# Fitting a minibinder to a CREG-like beta-barrel domain

The site on this target mixes aromatic and aliphatic side chains with serines, charged groups and exposed backbone. A binder has to cover the greasy parts without stranding the polar ones, which give up their water when the interface closes.

The target was a CREG-like beta-barrel domain-containing protein from Rhodopirellula: MSTSEPSTADIVSGLMNQCTVGSLATQMADSDASPRPYVSLVTVARVGETSMAMLLSGLAKHTQNLAKCPAVSLLLCEETSPDSDPMAAPRATLMGQIVRLPHEDDMNVRDAFLQKHPNSRMVAGFGDFFFHVMHIEECHVIAGFGRIETLSSSCLRV

The starting design was an 87-residue minibinder: SLQQRVTRRLAAALEYSKSEKMREGALAALYALGQIDNPLTDDELRGLVEQSFNRQLKPGDAERVLAVILGDDDDDDDAEEFFRREN

Co-folded model of the target and the binder:
Amino acid sequence: MSTSEPSTADIVSGLMNQCTVGSLATQMADSDASPRPYVSLVTVARVGETSMAMLLSGLAKHTQNLAKCPAVSLLLCEETSPDSDPMAAPRATLMGQIVRLPHEDDMNVRDAFLQKHPNSRMVAGFGDFFFHVMHIEECHVIAGFGRIETLSSSCLRV
Amino acid sequence: SLQQRVTRRLAAALEYSKSEKMREGALAALYALGQIDNPLTDDELRGLVEQSFNRQLKPGDAERVLAVILGDDDDDDDAEEFFRREN
């Protein structure tokens, strides 16, 4: 395809490959009957075509939340400078399910994550830190210039 | 709070210690705390800090450092002086 603009799927793939952090939305795990959203900053790395890895502590609120309700969203944004309009930058909301990996089954995710985040080796051996994988089901992408789409995760496969 | 005091002492270790292993332990603890976006109980905080230094230092050295970082002494200047003297 020979266009001056990348496709919305290309934009989401670019964000997944390039972003080092994202905003993770989880449902608060308190005893209230009313749902309450919680948003927190997490380090991220793409694994495979349709998944995002995170290294999360069991002591963190978002980890307790997702253990009870694994439906999560992850916002990925391009990093912007003070001289640019952040609302013009591409961003994507990834929606899906997150699972914790046991330490004995985390080798491939661990290798991919630590390649992108070598400083996380400092805590990857802590007993309360576990790799988590978000399996993406849908993406809502704002590509700029009025381009807004919702994509199935199948669009992220090559 | 204990967590604020511990955080300041970890930062002092990172800034003033000439020991690479001490700085690495402090950095690991600060990095771990940055990944946790809520206050920790005193026991959780102690366990996290212990893990960070026990991975870098010999047991005796780790015990001395942990006593300084986790101690109830309200004078951060004493903690800072400890890290300045540490090889």
């Amino acid at each position: 395809m020979s266009t001056s603009e990348p496709s919305t799927a290309d934009i989401v793939s670019g964000l997944m490959n390039q972003c080092t952090v994202g905003s993770l939305a989880t449902q608060m795990a308190d005893s209230d009957a009313s749902p309450r959203p919680y948003v927190s900053l997490v380090t991220v790395a793409r694994v495979g075509e349709t998944s995002m890895a995170m290294l999360l502590s069991g002591l963190a609120k978002h980890t307790q939340n997702l253990a009870k309700c694994p439906a999560v969203s992850l916002l990925l944004c391009e990093e912007t400078s003070p001289d640019s309009d952040p609302m013009a930058a591409p961003r994507a909301t990834l929606m899906g399910q997150i699972v914790r990996l046991p330490h004995e089954d985390d080798m491939n995710v661990r290798d991919a994550f630590l390649q992108k985040h070598p400083n996380s080796r400092m805590v990857a051996g802590f007993g309360d830190f576990f790799f988590h994988v978000m399996h993406i089901e849908e993406c809502h992408v704002i590509a700029g210039f009025g381009r807004i789409e919702t994509l199935s995760s199948s669009c992220l496969r090559v | 709070s204990l967590q604020q005091r511990v955080t300041r002492r970890l930062a002092a270790a990172l800034e003033y210690s000439k020991s690479e292993k001490m700085r690495e332990g402090a950095l690991a603890a600060l990095y771990a705390l940055g990944q946790i976006d809520n206050p920790l109980t005193d026991d959780e905080l102690r366990g996290l800090v212990e893990q960070s230094f026990n991975r870098q230092l010999k047991p005796g050295d780790a015990e001395r450092v942990l006593a300084v970082i986790l101690g109830d002494d309200d004078d951060d200047d004493d903690a800072e002086e400890f890290f300045r003297r540490e090889n």

All structures and outcomes here were computed from predicted interfaces, not measured. A script chose the mutations, always in the binder, and each round started from the best design so far, the incumbent.

## Round 1: E24I, A28S, A32K, I36L

Against the starting design, E24I, A28S, A32K and I36L were at a large disadvantage in predicted binding. The variant could not be placed reliably. E24 had no steady partner, but helix 2's A28 had rested on target M122, A32 on target F126 and F129, and loop residue I36 on target S57, L59 and A60. Lysine beside those rings was a plausible culprit, though not tested alone.

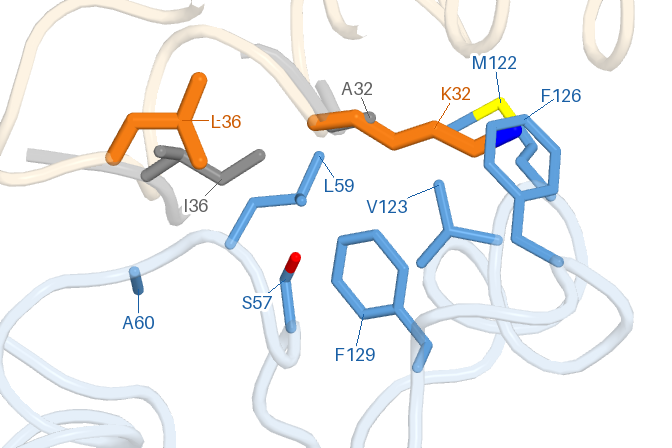
A32K and I36L laid onto the earlier pose near target L59, F126 and F129, with old side chains gray, new ones orange and target residues blue. These views use one predicted model apiece and draw its polar contacts as dashes; the text counts only contacts that most of the models share.

## Round 2: Q35M

When Q35M was introduced in helix 2, predicted binding improved. Glutamine had touched target F129; methionine also reached target L55. A flexible, nonpolar chain probably suited these hydrophobic strand residues better than an amide. Although binder D37 lost its hydrogen bond to target Y38, this variant became the incumbent.

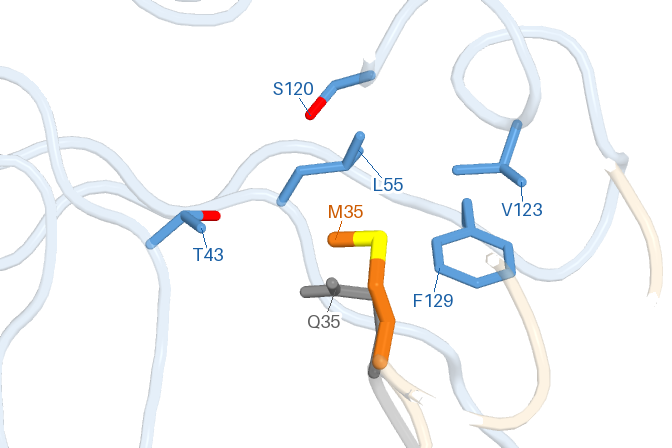
Q35M beside target L55 and F129.

## Round 3: I36V, Q51H, R55Q

Judged against the incumbent, I36V, Q51H and R55Q greatly diminished predicted binding. Valine no longer reached target S57. In helix 3, histidine lost Q51's hydrogen bonds to target D128 and the G127 backbone, while Q55 lost arginine's contact with target G125. Any of these losses could have mattered.

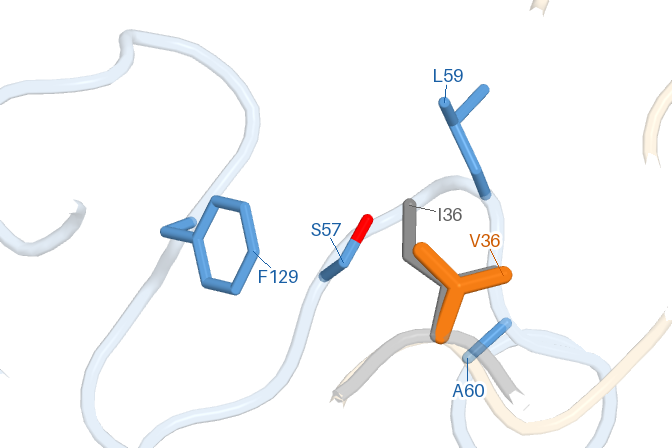
I36V beside target S57, L59 and A60.

## Round 4: Y31F, A32V, S52P

With Y31F, A32V and S52P, modelled binding went sharply down. Y31 had lain along target N119, S120, M122 and V123; phenylalanine retained only S120. V32 added target V123 and F126 to F129, and P52 still touched target F126. Proline may have distorted helix 3, where Q51 lost its bond to the target backbone.

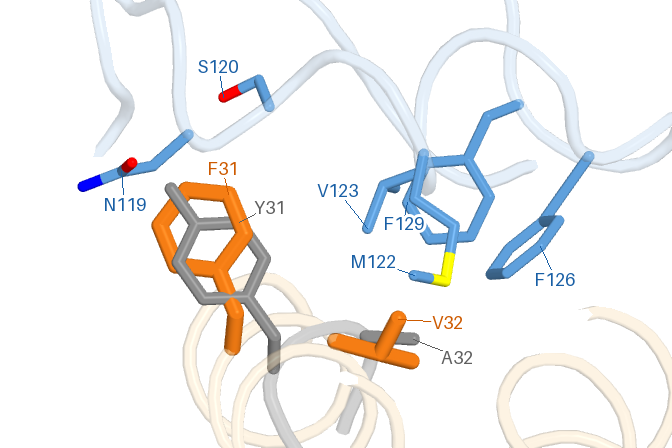
Y31F and A32V near target S120, V123, F126 and F129.

## Round 5: I36Q, N38W, L40W

Predicted binding after I36Q, N38W and L40W was much reduced, and no dependable arrangement emerged. I36 and L40 had covered target L59, while N38 had hydrogen-bonded to the backbone of target L59 and K61. A polar substitution and two bulky rings probably spoiled this loop's fit.

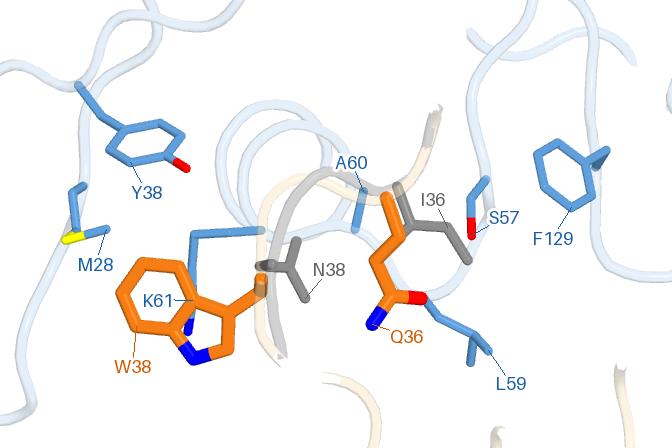
I36Q and N38W near target L59, A60 and K61.

## Round 6: I36Y

I36Y against the incumbent gave the incumbent a large predicted advantage. Tyrosine traded target A60 for F129 and hydrogen-bonded to target D128, but binder L27 and Y31 left target M122, and L40 left target L59. The ring apparently made its new contacts by displacing others.

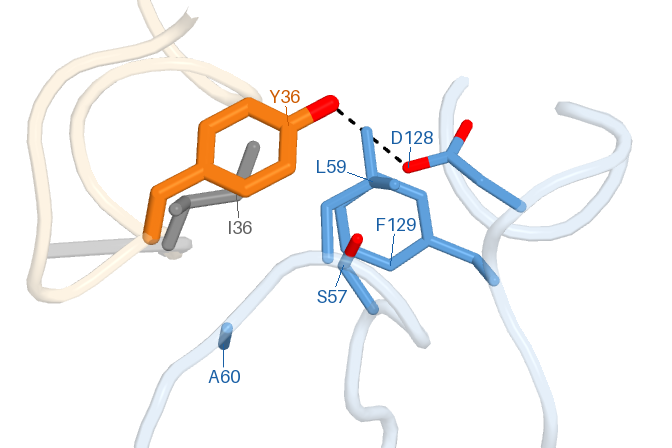
I36Y among target S57, L59, D128 and F129.

## Round 7: A28F, I36S, E44K, L48D

The computed verdict on A28F, I36S, E44K and L48D was severe impairment, with no trustworthy placement. A28 and L48 had only grazed the target's hydrophobic surface, while I36 and E44 had leaned on target L59. Added bulk, lost nonpolar surface and altered charges were all possible causes.

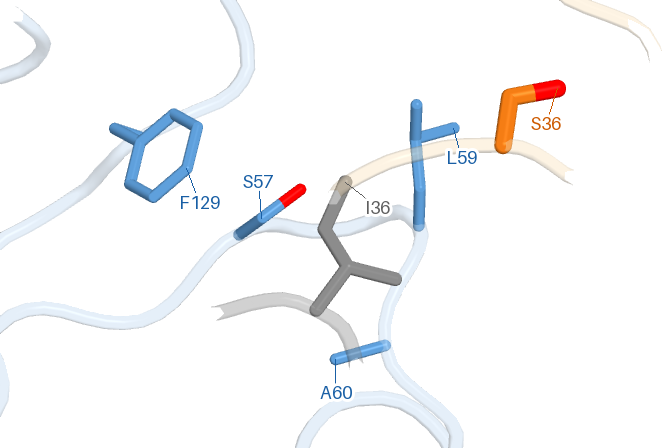
I36S laid onto the earlier pose beside target S57, L59 and A60.

## Round 8: E44R

E44R alone greatly weakened predicted binding and left the binder's position uncertain. The glutamate, in helix 3, had simply rested against target L59. Charge reversal or extra length might have been responsible, but that contact did not explain so large an effect.

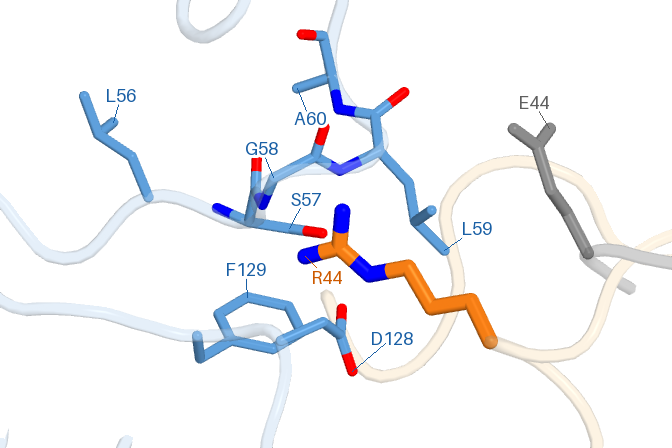
E44R laid onto the earlier pose near target L59 and D128.

## Round 9: Y31L, G34S, S52A, N54S

With Y31L, G34S, S52A and N54S, predicted binding went up. Leucine gave up target N119 and S120 but kept the nonpolar M122 and V123, while binder A28 settled onto target M122 and M35 onto target V123. A52 touched target F126 as serine had; positions 34 and 54 had no steady contacts. Closer hydrophobic packing was a reasonable inference, though no mutation was isolated. All four entered the incumbent.

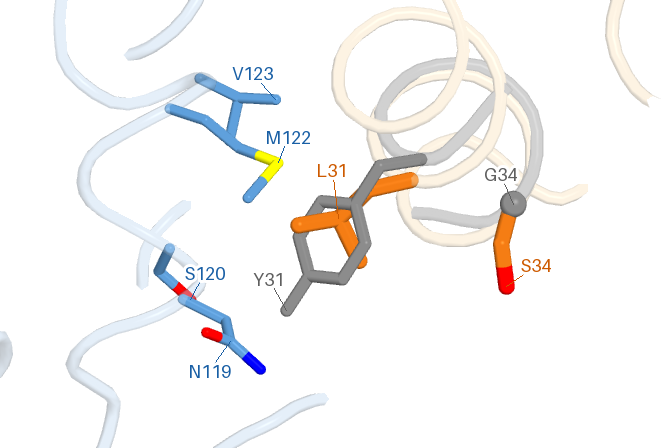
Y31L and G34S near target M122 and V123.

## Round 10: I36W, L40V, R55F

Modelled binding after I36W, L40V and R55F was far poorer. Tryptophan, like tyrosine, exchanged target A60 for F129 and hydrogen-bonded to target D128. Valine scarcely reached target L59, which leucine had covered, while F55 added target M122. Bulk at 36 may again have shifted the fit, since binder L31 left target V123.

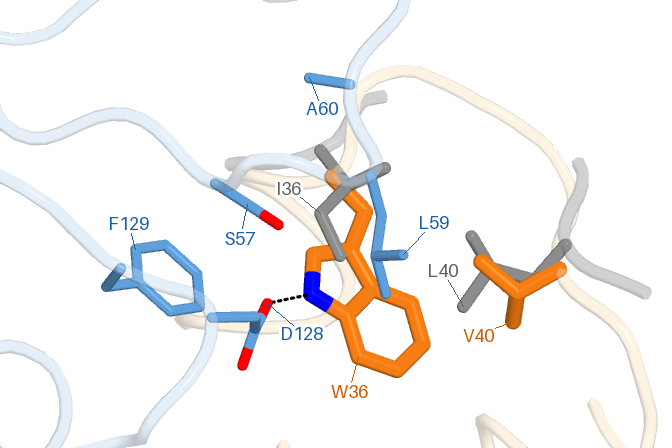
I36W and L40V near target S57, L59, D128 and F129.

## Round 11: L27N, I36T, D37S, E44I

Between the incumbent and L27N, I36T, D37S and E44I, the prediction strongly favored the incumbent. N27 lost target M122, S37 lost a glancing contact with target Y38, and I44 stayed on target L59. Threonine hydrogen-bonded to target S57 but left A60, and binder N38 lost its bond to the target K61 backbone, suggesting a loosened loop.

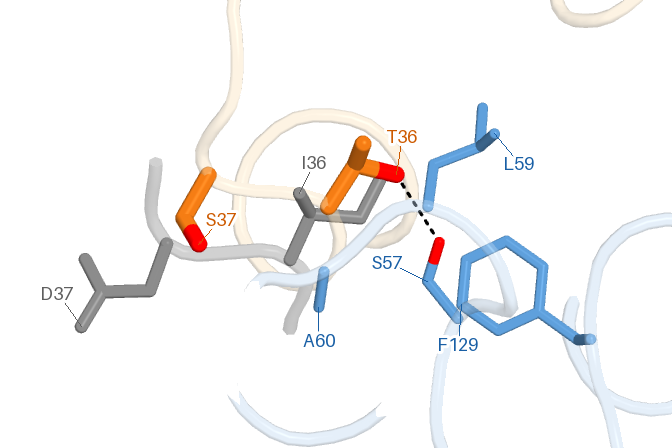
I36T and D37S near target S57, L59 and A60.

## Round 12: L27Q, R55M, D77E

When L27Q, R55M and D77E were introduced, computed binding improved. Q27 left target M122 and merely brushed N119, while position 77 had no steady contact. M55 exchanged arginine's contact with target G125 for M122 and kept F126. An uncharged chain plausibly suited that greasy pair, although the credit could not be divided. Binder A32 also gained target V123, and I36 gained target F129. All three were carried forward.

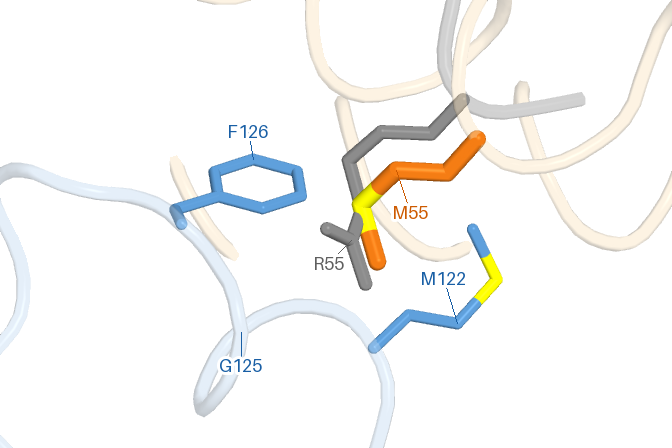
R55M beside target M122, G125 and F126.

## Round 13: D37N

Judged against the incumbent, D37N left predicted binding about the same. In the binder's loop, aspartate had hydrogen-bonded to target Y38 and H62 and the K61 and H62 backbone. Asparagine kept hydrogen bonding to target Y38 and touched target S40 instead. The negative charge seemed dispensable, but the incumbent stayed.

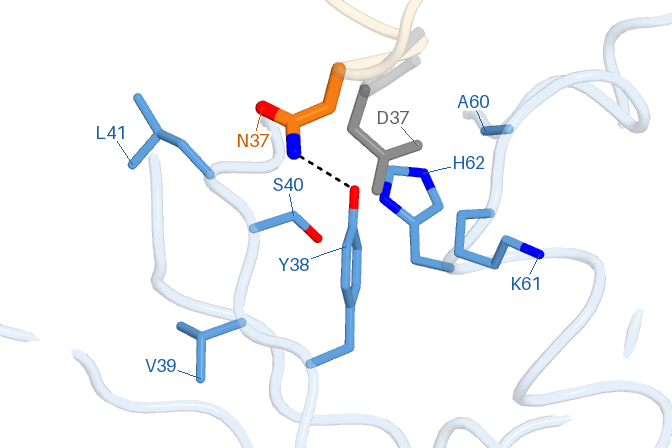
D37N among target Y38, S40, K61 and H62.

## Round 14: M35Q, Q51E, D61A

With M35Q, Q51E and D61A, predicted binding went down. Q35 lost target L55, and E51 kept its bond to the target G127 backbone but lost the one to D128. Binder position 61 had no steady contact. Either loss might have contributed.

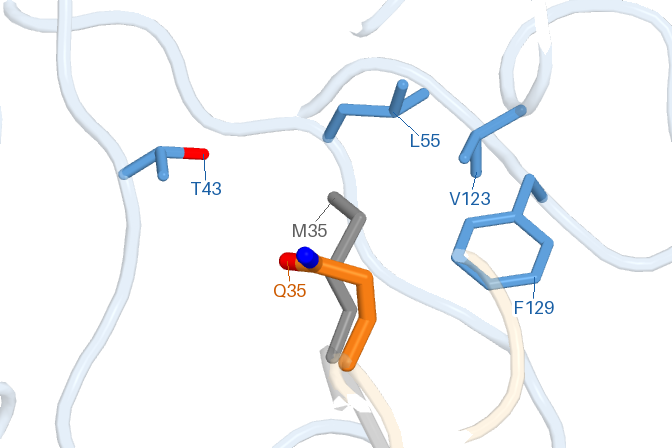
M35Q near target L55 and F129.

## Round 15: A28G, L31Y, E44Q, Q51E

Modelled binding after A28G, L31Y, E44Q and Q51E was reduced. Glycine only skimmed target M122 and F126, where alanine had sat firmly. Y31 added target N119, and Q44 stayed on target L59. E51 replaced a hydrogen bond to target D128 with a close approach of like charges, a likely but unisolated cost.

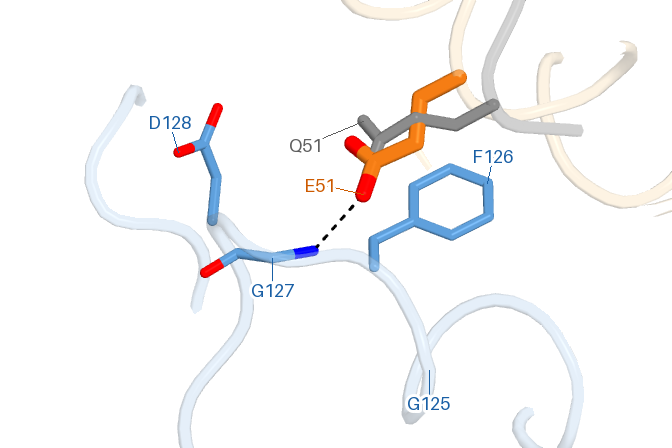
Q51E beside target F126, G127 and D128.

## Round 16: A32L

A32L against the incumbent left the variant far behind in predicted binding. Leucine touched the same target residues as alanine: V123, F126 and F129. However, binder I36 lost target F129 and Q51 lost its bond to the target G127 backbone, as though the larger side chain wedged the surfaces apart.

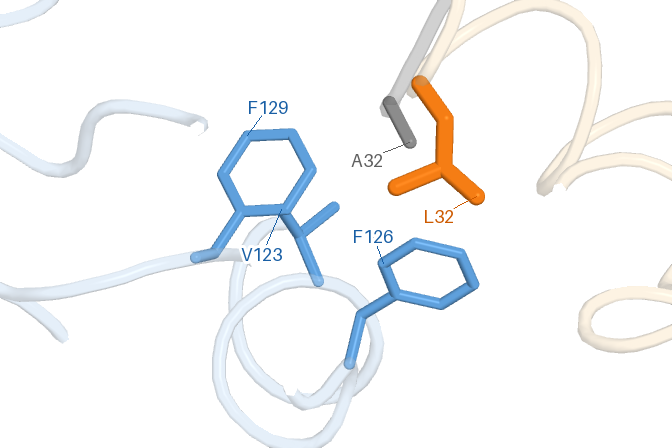
A32L against target V123, F126 and F129.

## Round 17: M35Q

For M35Q alone, the predicted verdict was impairment. Glutamine kept target F129 but lost L55, mirroring round 2 and supporting a preference for nonpolar reach here. This mutation could also have accounted for the decline in round 14.

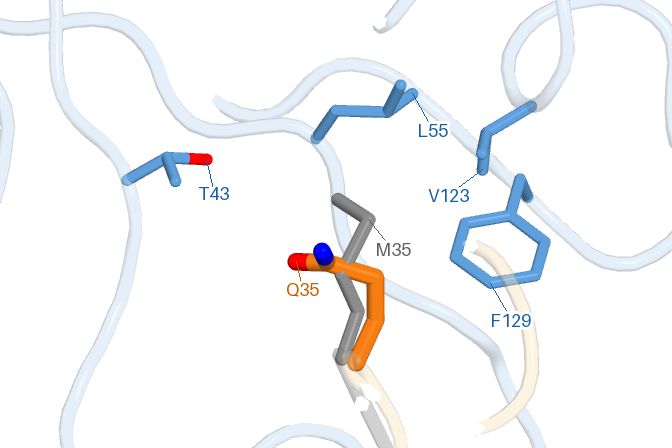
M35Q beside target L55, V123 and F129.

## The resulting design

The best design came from round 12 and carried L27Q, Y31L, G34S, Q35M, S52A, N54S, R55M and D77E. Its interface was confidently modelled, and its predicted binding was far better than the start's.

Its sequence was: SLQQRVTRRLAAALEYSKSEKMREGAQAALLALSMIDNPLTDDELRGLVEQAFSMQLKPGDAERVLAVILGDDDDDEDAEEFFRREN

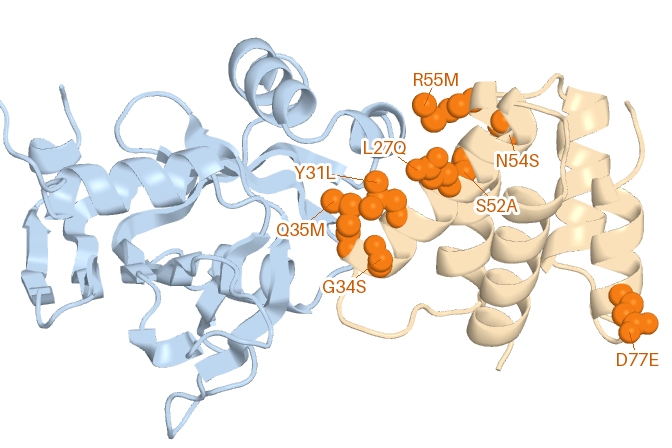
The final complex, with the target pale blue, the binder pale orange and side chains that differ from the start as orange spheres.

## What this target wants

The predictions favored close nonpolar packing over target M122, V123, F126 and F129. The clearest preferences, from single mutations, were a small alanine at binder position 32 and methionine at 35, reaching target L55. Binder A28, L31, L48, A52 and M55 completed the patch, with less direct evidence for each.

Around target S57, L59 and A60, the predictions favored isoleucine at binder position 36, flanked by L40 and E44. Every variant that replaced I36 fared far worse, although only tyrosine was tested alone. At the polar rim, the favored design used N38 to bond to the target's loop backbone and Q51 to engage target G127 and D128, while position 37 accepted aspartate or asparagine.

The predictions argued against bulk at binder positions 32 and 36, arginine at 44 and, more tentatively, an acid facing target D128. A new hydrogen bond was no assurance of better predicted binding when the surrounding packing slipped.